# Nanobody replacements against a Myxococcales DUF4911 protein

The target was a DUF4911 domain-containing protein from Myxococcales, possibly a single domain of the full protein.

Target sequence: MSRPGPTRERHHACIHPLTYKYFFRREQVGEIWALLGERYGELHAGGPFGIMEIRSERLILRATMGGNPITVIRTRHCTRADVEELHRLIGFVDDGADEA

The site consisted mostly of strands and loops, with a mix of hydrophobic and charged side chains. The binder was a 123-residue nanobody, numbered sequentially rather than by an antibody scheme.

Starting nanobody: QVQLVESGGGLVQAGGSLRLSCAASGRTYSISAMGWFRQAPGKERESVAAIDLSESYTHYADSVKGRFTISRDNSKNTVYLQMNSLKPEDTAVYYCAALRLPLSEHFKDEYYWGQGTQVTVSS

All structures and outcomes here were predicted by computer, and none was measured. Each mutant was made from the best design so far, called the parent sequence, and compared with it. Residues belong to the nanobody unless marked as the target's.

## Mutant 1

Ser54 to Gly in CDR2, with Leu101 to Val and Leu103 to Val in CDR3, was predicted to be deleterious. Ser54 had hydrogen-bonded to target Lys21 and touched target Phe23. Leu101 had packed against target Ile51 and Arg62, and Leu103 against target His11, Cys14 and Thr19. Shortening all three side chains may have removed too much contact, but the mutant could not be placed reliably on the target.

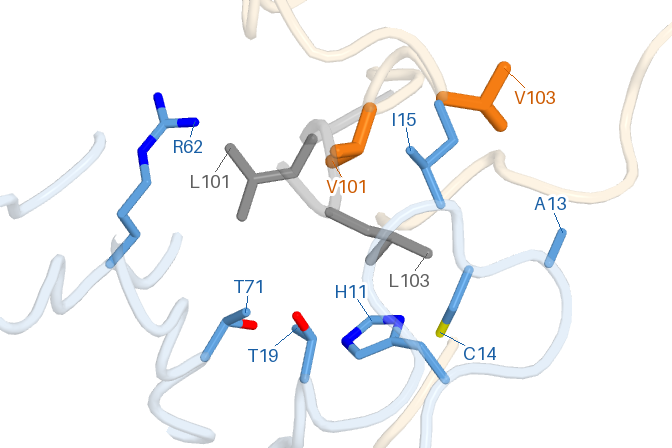
Leu103 to Val and Leu101 to Val, laid onto the parent's pose near target His11, Thr19 and Arg62, with old side chains gray, new ones orange and target residues blue. Each close-up shows one of several predicted models, with close polar atoms joined by dashes; only those that persist from model to model count as bonds in the text.

## Mutant 2

With Glu55 to Ile and Tyr57 to Ile in CDR2, plus Tyr111 to Arg in CDR3, the modelled interaction got weaker. Glu55 had rested on target Phe23, Tyr57 on target Arg26, Gly66 and Asn68, and Tyr111 on target Pro48 and Phe49. No dependable pose emerged. Putting a charge against the nonpolar Pro48 and Phe49 of the target was one plausible cost, though it was not tested alone.

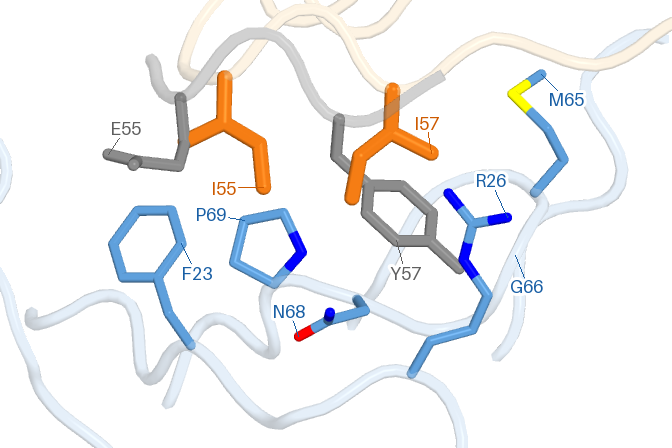
Tyr57 to Ile and Glu55 to Ile, with target Phe23, Arg26, Gly66 and Asn68.

## Mutant 3

Leu101 to Asp and Glu105 to Arg, both in CDR3, were together expected to reduce affinity. The first put a carboxylate where leucine had packed on target Ile51. The second reversed a charge that had formed a salt bridge with target Arg76. Either could have been unfavorable, and the mutant's pose was too uncertain to tell.

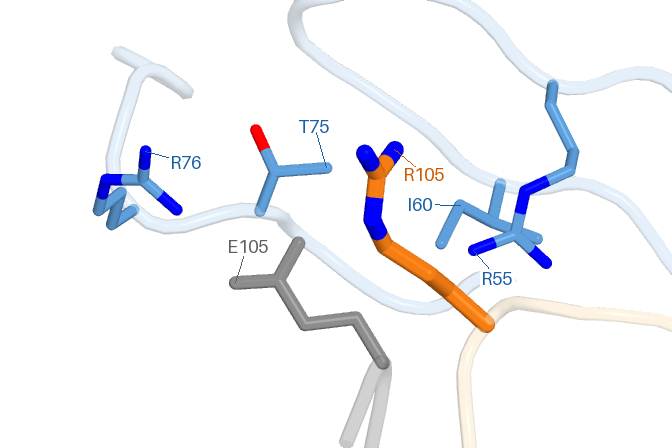
Glu105 to Arg, laid onto the parent's pose beside target Arg55, Ile60, Thr75 and Arg76.

## Mutant 4

Glu55 to Lys in CDR2 was predicted to be neutral. Lysine packed on target Phe23 as glutamate had, suggesting that this contact did not depend on charge. Tyr57 shifted from target Arg26 and Gly66 onto target Phe23, and Leu101 lost touch with target Arg62. The starting design remained the parent sequence.

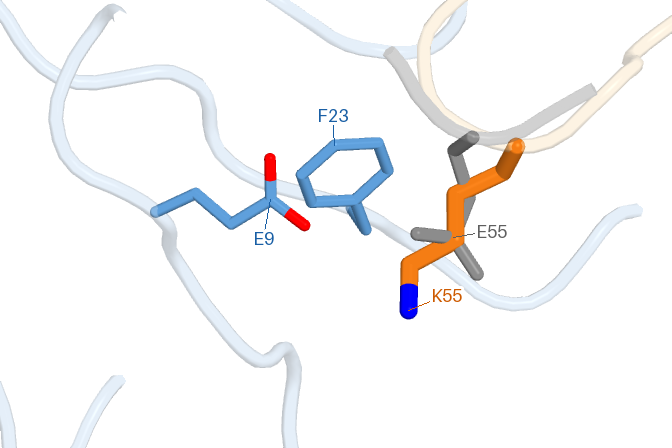
Glu55 to Lys, with target Glu9 and Phe23.

## Mutant 5

The pairing of Ala33 to Phe in CDR1 with Pro102 to Trp in CDR3 was inferior by the score. Ala33 had packed directly on target Phe49, while Pro102 had only grazed target Arg62 and Ile73. The large rings may have lacked room, although the model settled on no pose that could confirm this.

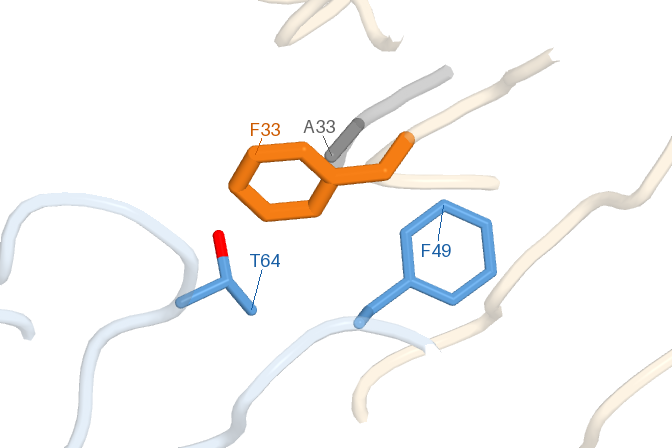
Ala33 to Phe, with target Phe49 and Thr64.

## Mutant 6

Gly35 to Tyr in CDR1 and Ala98 to Met in CDR3 made the modelled interaction much weaker. Both original residues had lain at the edge of contact with target Phe49, and the mutant had no trustworthy placement. The added bulk probably crowded the space that received this target ring.

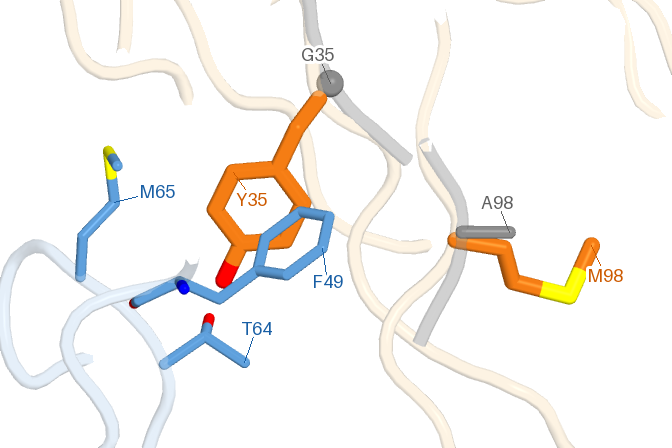
Gly35 to Tyr and Ala98 to Met, laid onto the parent's pose near target Phe49, Thr64 and Met65.

## Mutant 7

Lys108 to Glu in CDR3 was expected to enhance affinity. The contacts did not explain why: neither residue touched the target consistently, and Glu105 lost its salt bridge with target Arg76. A negative charge may simply have suited the arginine-rich surface better. This mutant became the parent sequence.

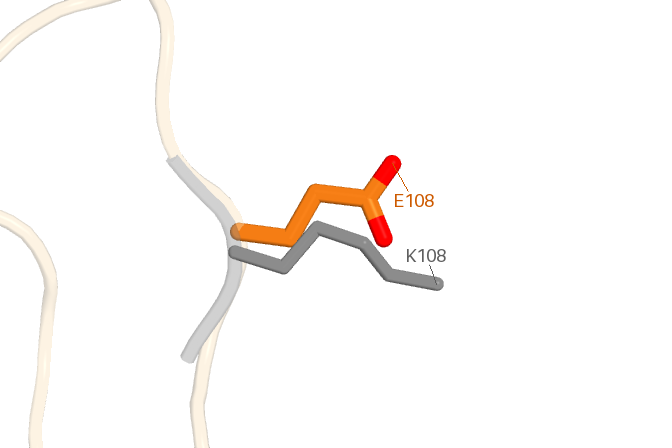
Lys108 to Glu, with no target residue close enough to be drawn.

## Mutant 8

Asp52 to Gly and Ser54 to Tyr in CDR2, with Leu103 to Phe in CDR3, proved inferior by the score. Glycine gave up the hydrogen bond from Asp52 to target Thr64. Tyr54 kept the contact with target Pro69 and added target Lys21 and Phe23. Phe103 retained the backbone hydrogen bond to target Thr19 but exchanged target His16 for Cys14. The lost polar contact may have outweighed the new packing, though no replacement was isolated.

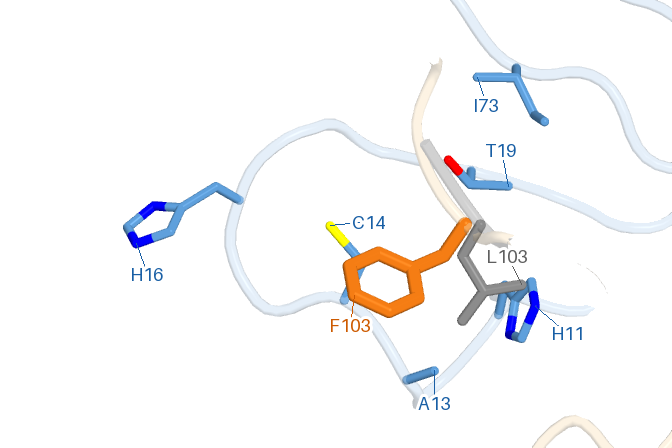
Leu103 to Phe, with target His11, Cys14, His16 and Thr19.

## Mutant 9

The modelled interaction got stronger with Asp52 to Asn in CDR2 and Pro102 to Ala and Asp109 to Pro in CDR3. Asn52 traded the hydrogen bond to target Thr64 for bonds to the backbone of target Met65 and Asn68, plausibly because an amide can donate as well as accept. The backbones of Ala102 and Phe107 now hydrogen-bonded to target Arg62. Pro109 packed on target Ile51 and Arg62, where aspartate had formed a salt bridge with the latter.

Elsewhere, Glu55 gained a hydrogen bond to target Asn68, and Glu108 came near the like charge of target Glu53. All three replacements were carried forward, with their separate contributions unknown.

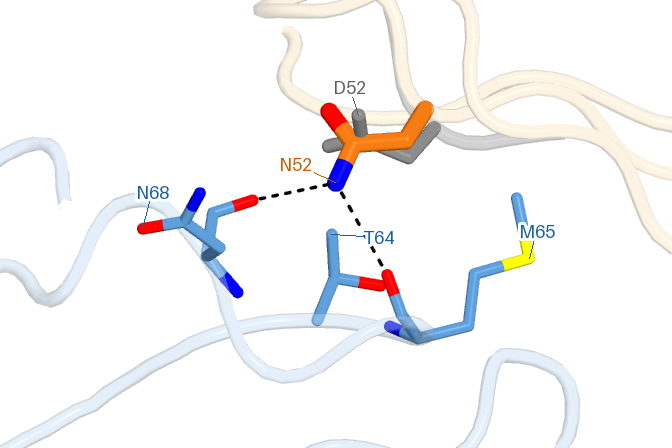
Asp52 to Asn, with target Thr64, Met65 and Asn68.

## Mutant 10

Phe107 to Tyr in CDR3 left the predicted affinity about the same. Packing on target Ile15 disappeared, but the hydrogen bond to target Arg62 persisted, as it came from the backbone. The parent sequence was kept.

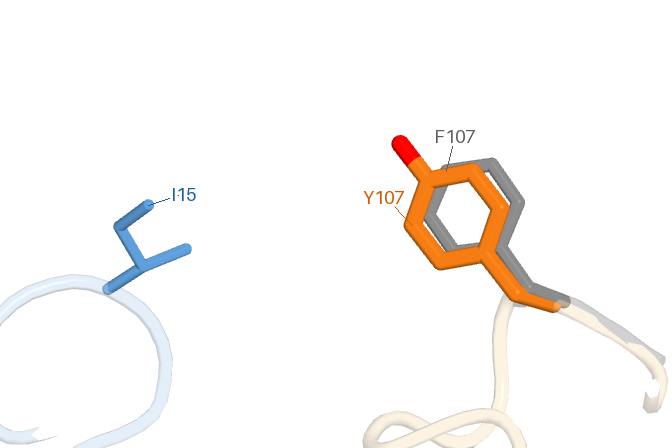
Phe107 to Tyr, with target Ile15.

## Mutant 11

Ser54 to Asp and Glu55 to Thr, neighbors in CDR2, were jointly predicted to be beneficial. Ser54 had packed only on target Pro69, whereas Asp54 also reached target Phe23 and formed a salt bridge with target Lys21. Thr55 lost glutamate's hydrogen bond to target Asn68 but packed on both that residue and target Phe23. Glu105 regained its salt bridge with target Arg76, while Asn52 moved off target Thr64.

Tyrosine at 54 had touched the same target residues without offering a charge, so the salt bridge was an attractive but unproven explanation. Both replacements entered the parent sequence.

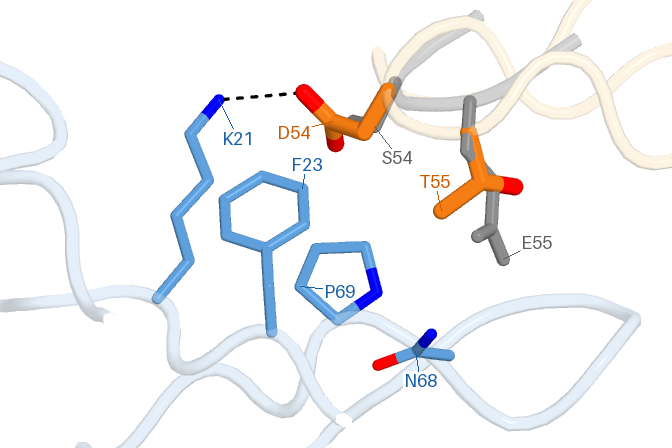
Ser54 to Asp and Glu55 to Thr, with target Lys21, Phe23, Asn68 and Pro69.

## Mutant 12

Leu103 to Ile in CDR3 was level with the parent sequence by the score and was not adopted. Isoleucine lost side-chain packing on target His16 and Thr19, yet kept target His11 and the backbone hydrogen bond to target Thr19. The exact branching of the side chain apparently mattered little.

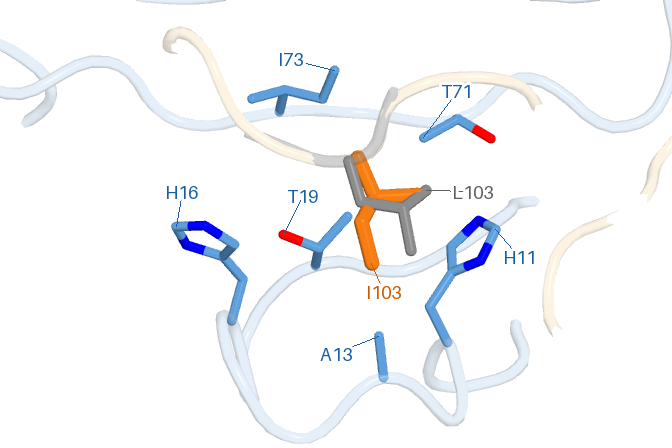
Leu103 to Ile, with target His11, His16 and Thr19.

## Mutant 13

Ser32 to Asp in CDR1, with Ser104 to Ile and Glu110 to Leu in CDR3, was predicted to be neutral. Both serines had been marginal to the interface. Asp32 engaged target His11 and Lys21, and Ile104 packed on target Ile15, while position 110 still made no steady contact. Thr55, however, lost its packing, and the backbone bond to target Arg62 passed from Ala102 to Leu101. Gains and losses may have cancelled, and the replacements were dropped.

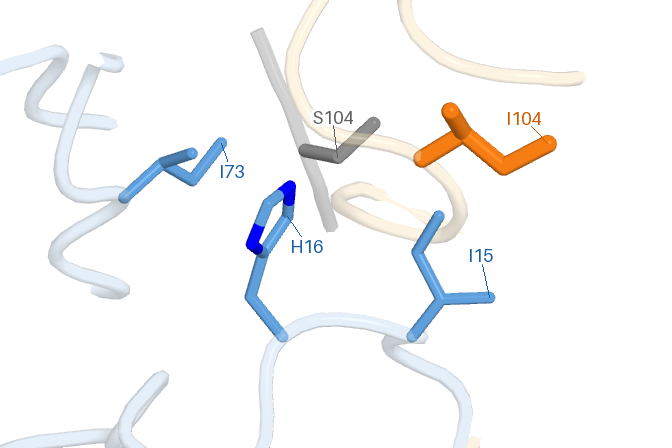
Ser104 to Ile, with target Ile15, His16 and Ile73.

## Mutant 14

Ala33 to Gly and Gly35 to Asn in CDR1, plus Glu108 to Thr in CDR3, were expected to reduce affinity. Asn35 touched target Phe49 and hydrogen-bonded to the backbone of target Pro48, but Gly33 and framework Phe37, along with Ala50 in CDR2, no longer packed on target Phe49. In the parent sequence, Glu108 by now formed salt bridges with target Arg55 and Arg62, and threonine made neither. Either the disturbed pocket or the missing charge could have been responsible.

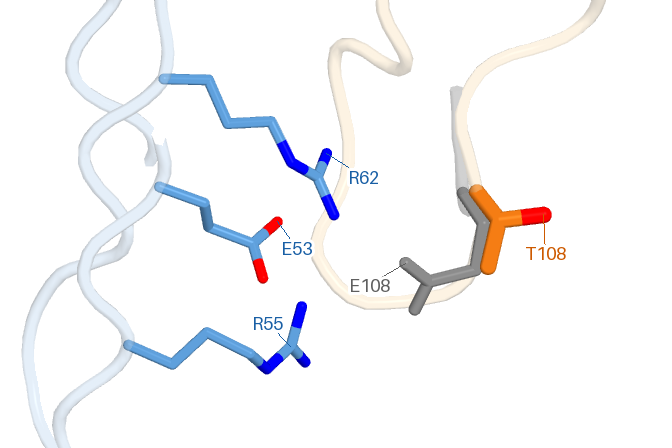
Glu108 to Thr, with target Glu53, Arg55 and Arg62.

## Mutant 15

Phe107 to Tyr, now tried in the parent sequence carrying Asp54 and Thr55, made no appreciable difference to the score. Both residues used only their backbone to bond to target Arg62, so the added hydroxyl had no evident role. Phenylalanine stayed.

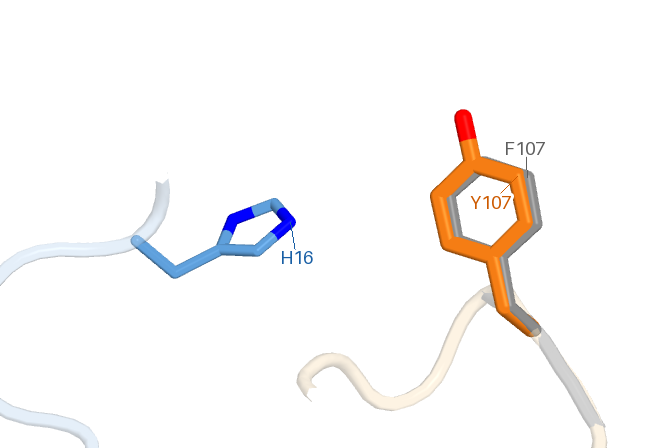
Phe107 to Tyr, with target His16.

## Mutant 16

Combining Ser32 to Asp with Phe107 to Tyr left the modelled interaction essentially unchanged. Asp32 formed a salt bridge with target Lys21, Tyr107 kept its backbone bond, and Leu99 reached target Thr64, but Thr55 slipped off target Phe23. Since Asp54 already paired with that lysine, a second carboxylate may have been redundant. Neither replacement was retained.

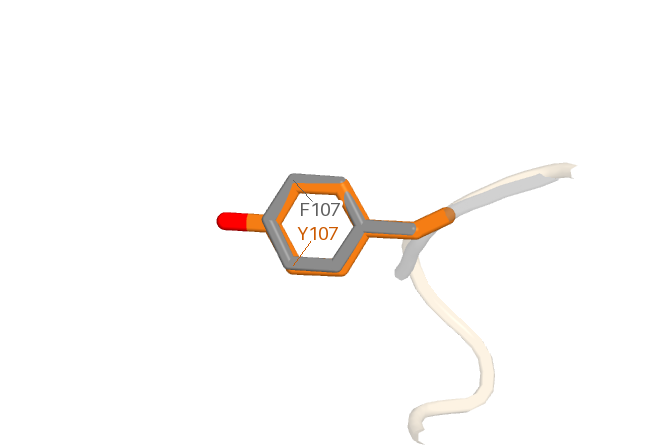
Phe107 to Tyr, with no target residue near enough to appear.

## Mutant 17

On its own, Ser104 to Ile was predicted to be neutral. Serine had brushed target His16, Arg62 and Ile73. Isoleucine packed on target His16, and Glu105 picked up target Ile60. These additions were apparently too peripheral to matter, and the parent sequence stood.

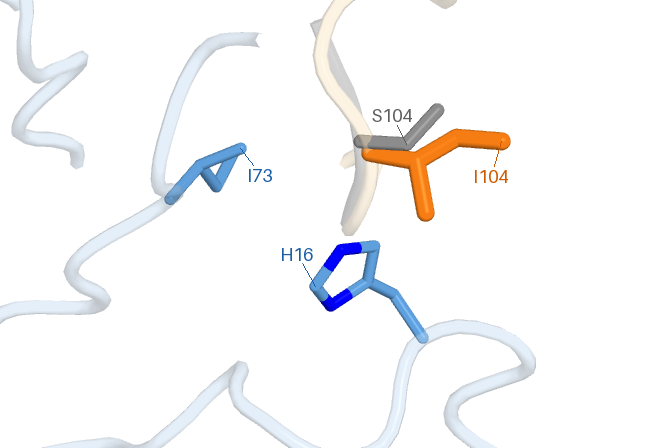
Ser104 to Ile, with target His16 and Ile73.

## Mutant 18

Phe107 to Tyr together with Tyr111 to Leu scored about the same as the parent sequence and was not carried forward. Tyr107 behaved as before. Leu111 lost target Ile51 but still covered target Pro48 and Phe49, and Glu105 added packing on target Arg76. Position 111 therefore seemed not to require an aromatic ring.

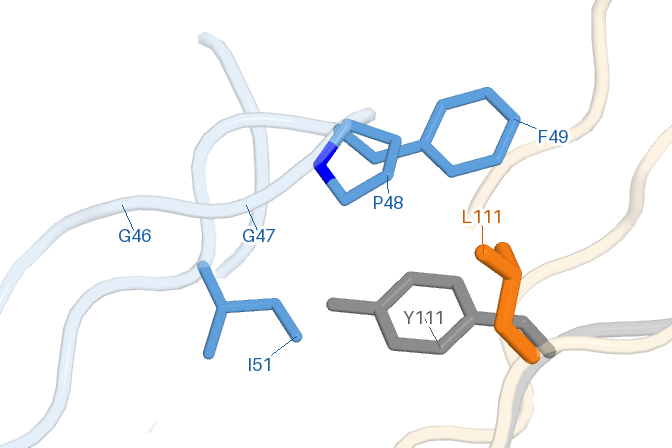
Tyr111 to Leu, with target Pro48, Phe49 and Ile51.

## Mutant 19

His106 to Thr in CDR3 was expected to leave affinity about where it was. Neither side chain held a contact with the target, which fitted that outcome. Glu105 gained packing on target Ile60 and Thr55 lost target Phe23. The parent sequence was unchanged.

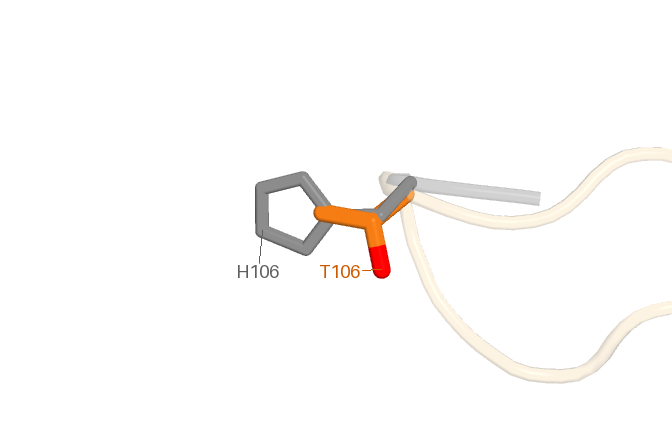
His106 to Thr, with no target residue within drawing range.

## The final design and what the target wants

Mutant 11 was the best design overall, far superior to the start by the score and with a confidently predicted interface. It carried Asp52 to Asn, Ser54 to Asp, Glu55 to Thr, Pro102 to Ala, Lys108 to Glu and Asp109 to Pro.

Final nanobody: QVQLVESGGGLVQAGGSLRLSCAASGRTYSISAMGWFRQAPGKERESVAAINLDTSYTHYADSVKGRFTISRDNSKNTVYLQMNSLKPEDTAVYYCAALRLALSEHFEPEYYWGQGTQVTVSS

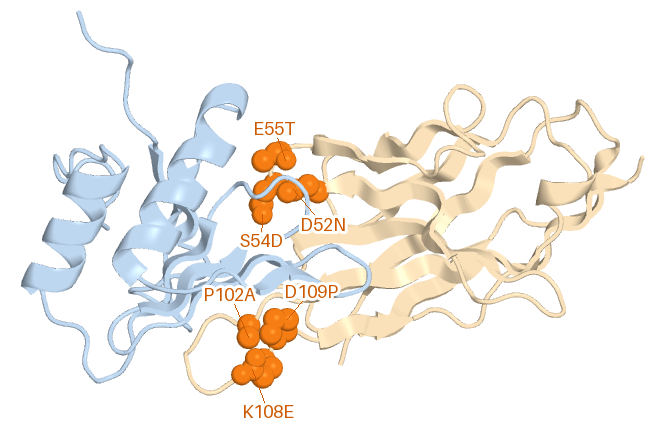
The final complex, with the target pale blue, the nanobody pale orange and side chains that differ from the start as orange spheres.

The predictions favored a nonpolar pocket around target Pro48, Phe49 and Ile51. Small residues at 33, 35, 50, 97 and 98 left room, while Phe37, Leu99, Pro109, Trp113 and tyrosine or leucine at 111 supplied packing.

Around that pocket they favored acidic partners for the target's basic residues: Asp54 for target Lys21, Glu105 for target Arg76, and Glu108 for target Arg55 and Arg62. Lys108 to Glu was the only predicted gain traced to a single replacement. The preferred arrangement also had Asn52 bonding to the target's backbone at Met65 and Asn68, the backbones of 102 and 107 bonding to target Arg62, and leucine or isoleucine at 103 beside target His11. Positions 104, 106 and 107 tolerated the replacements tried without predicted benefit.

The predictions argued against lysine at 108. Less firmly, because these changes came in combinations, they argued against bulky residues in the pocket for target Phe49, charged residues at 101 or 111, and removing the acids at 105 and 108.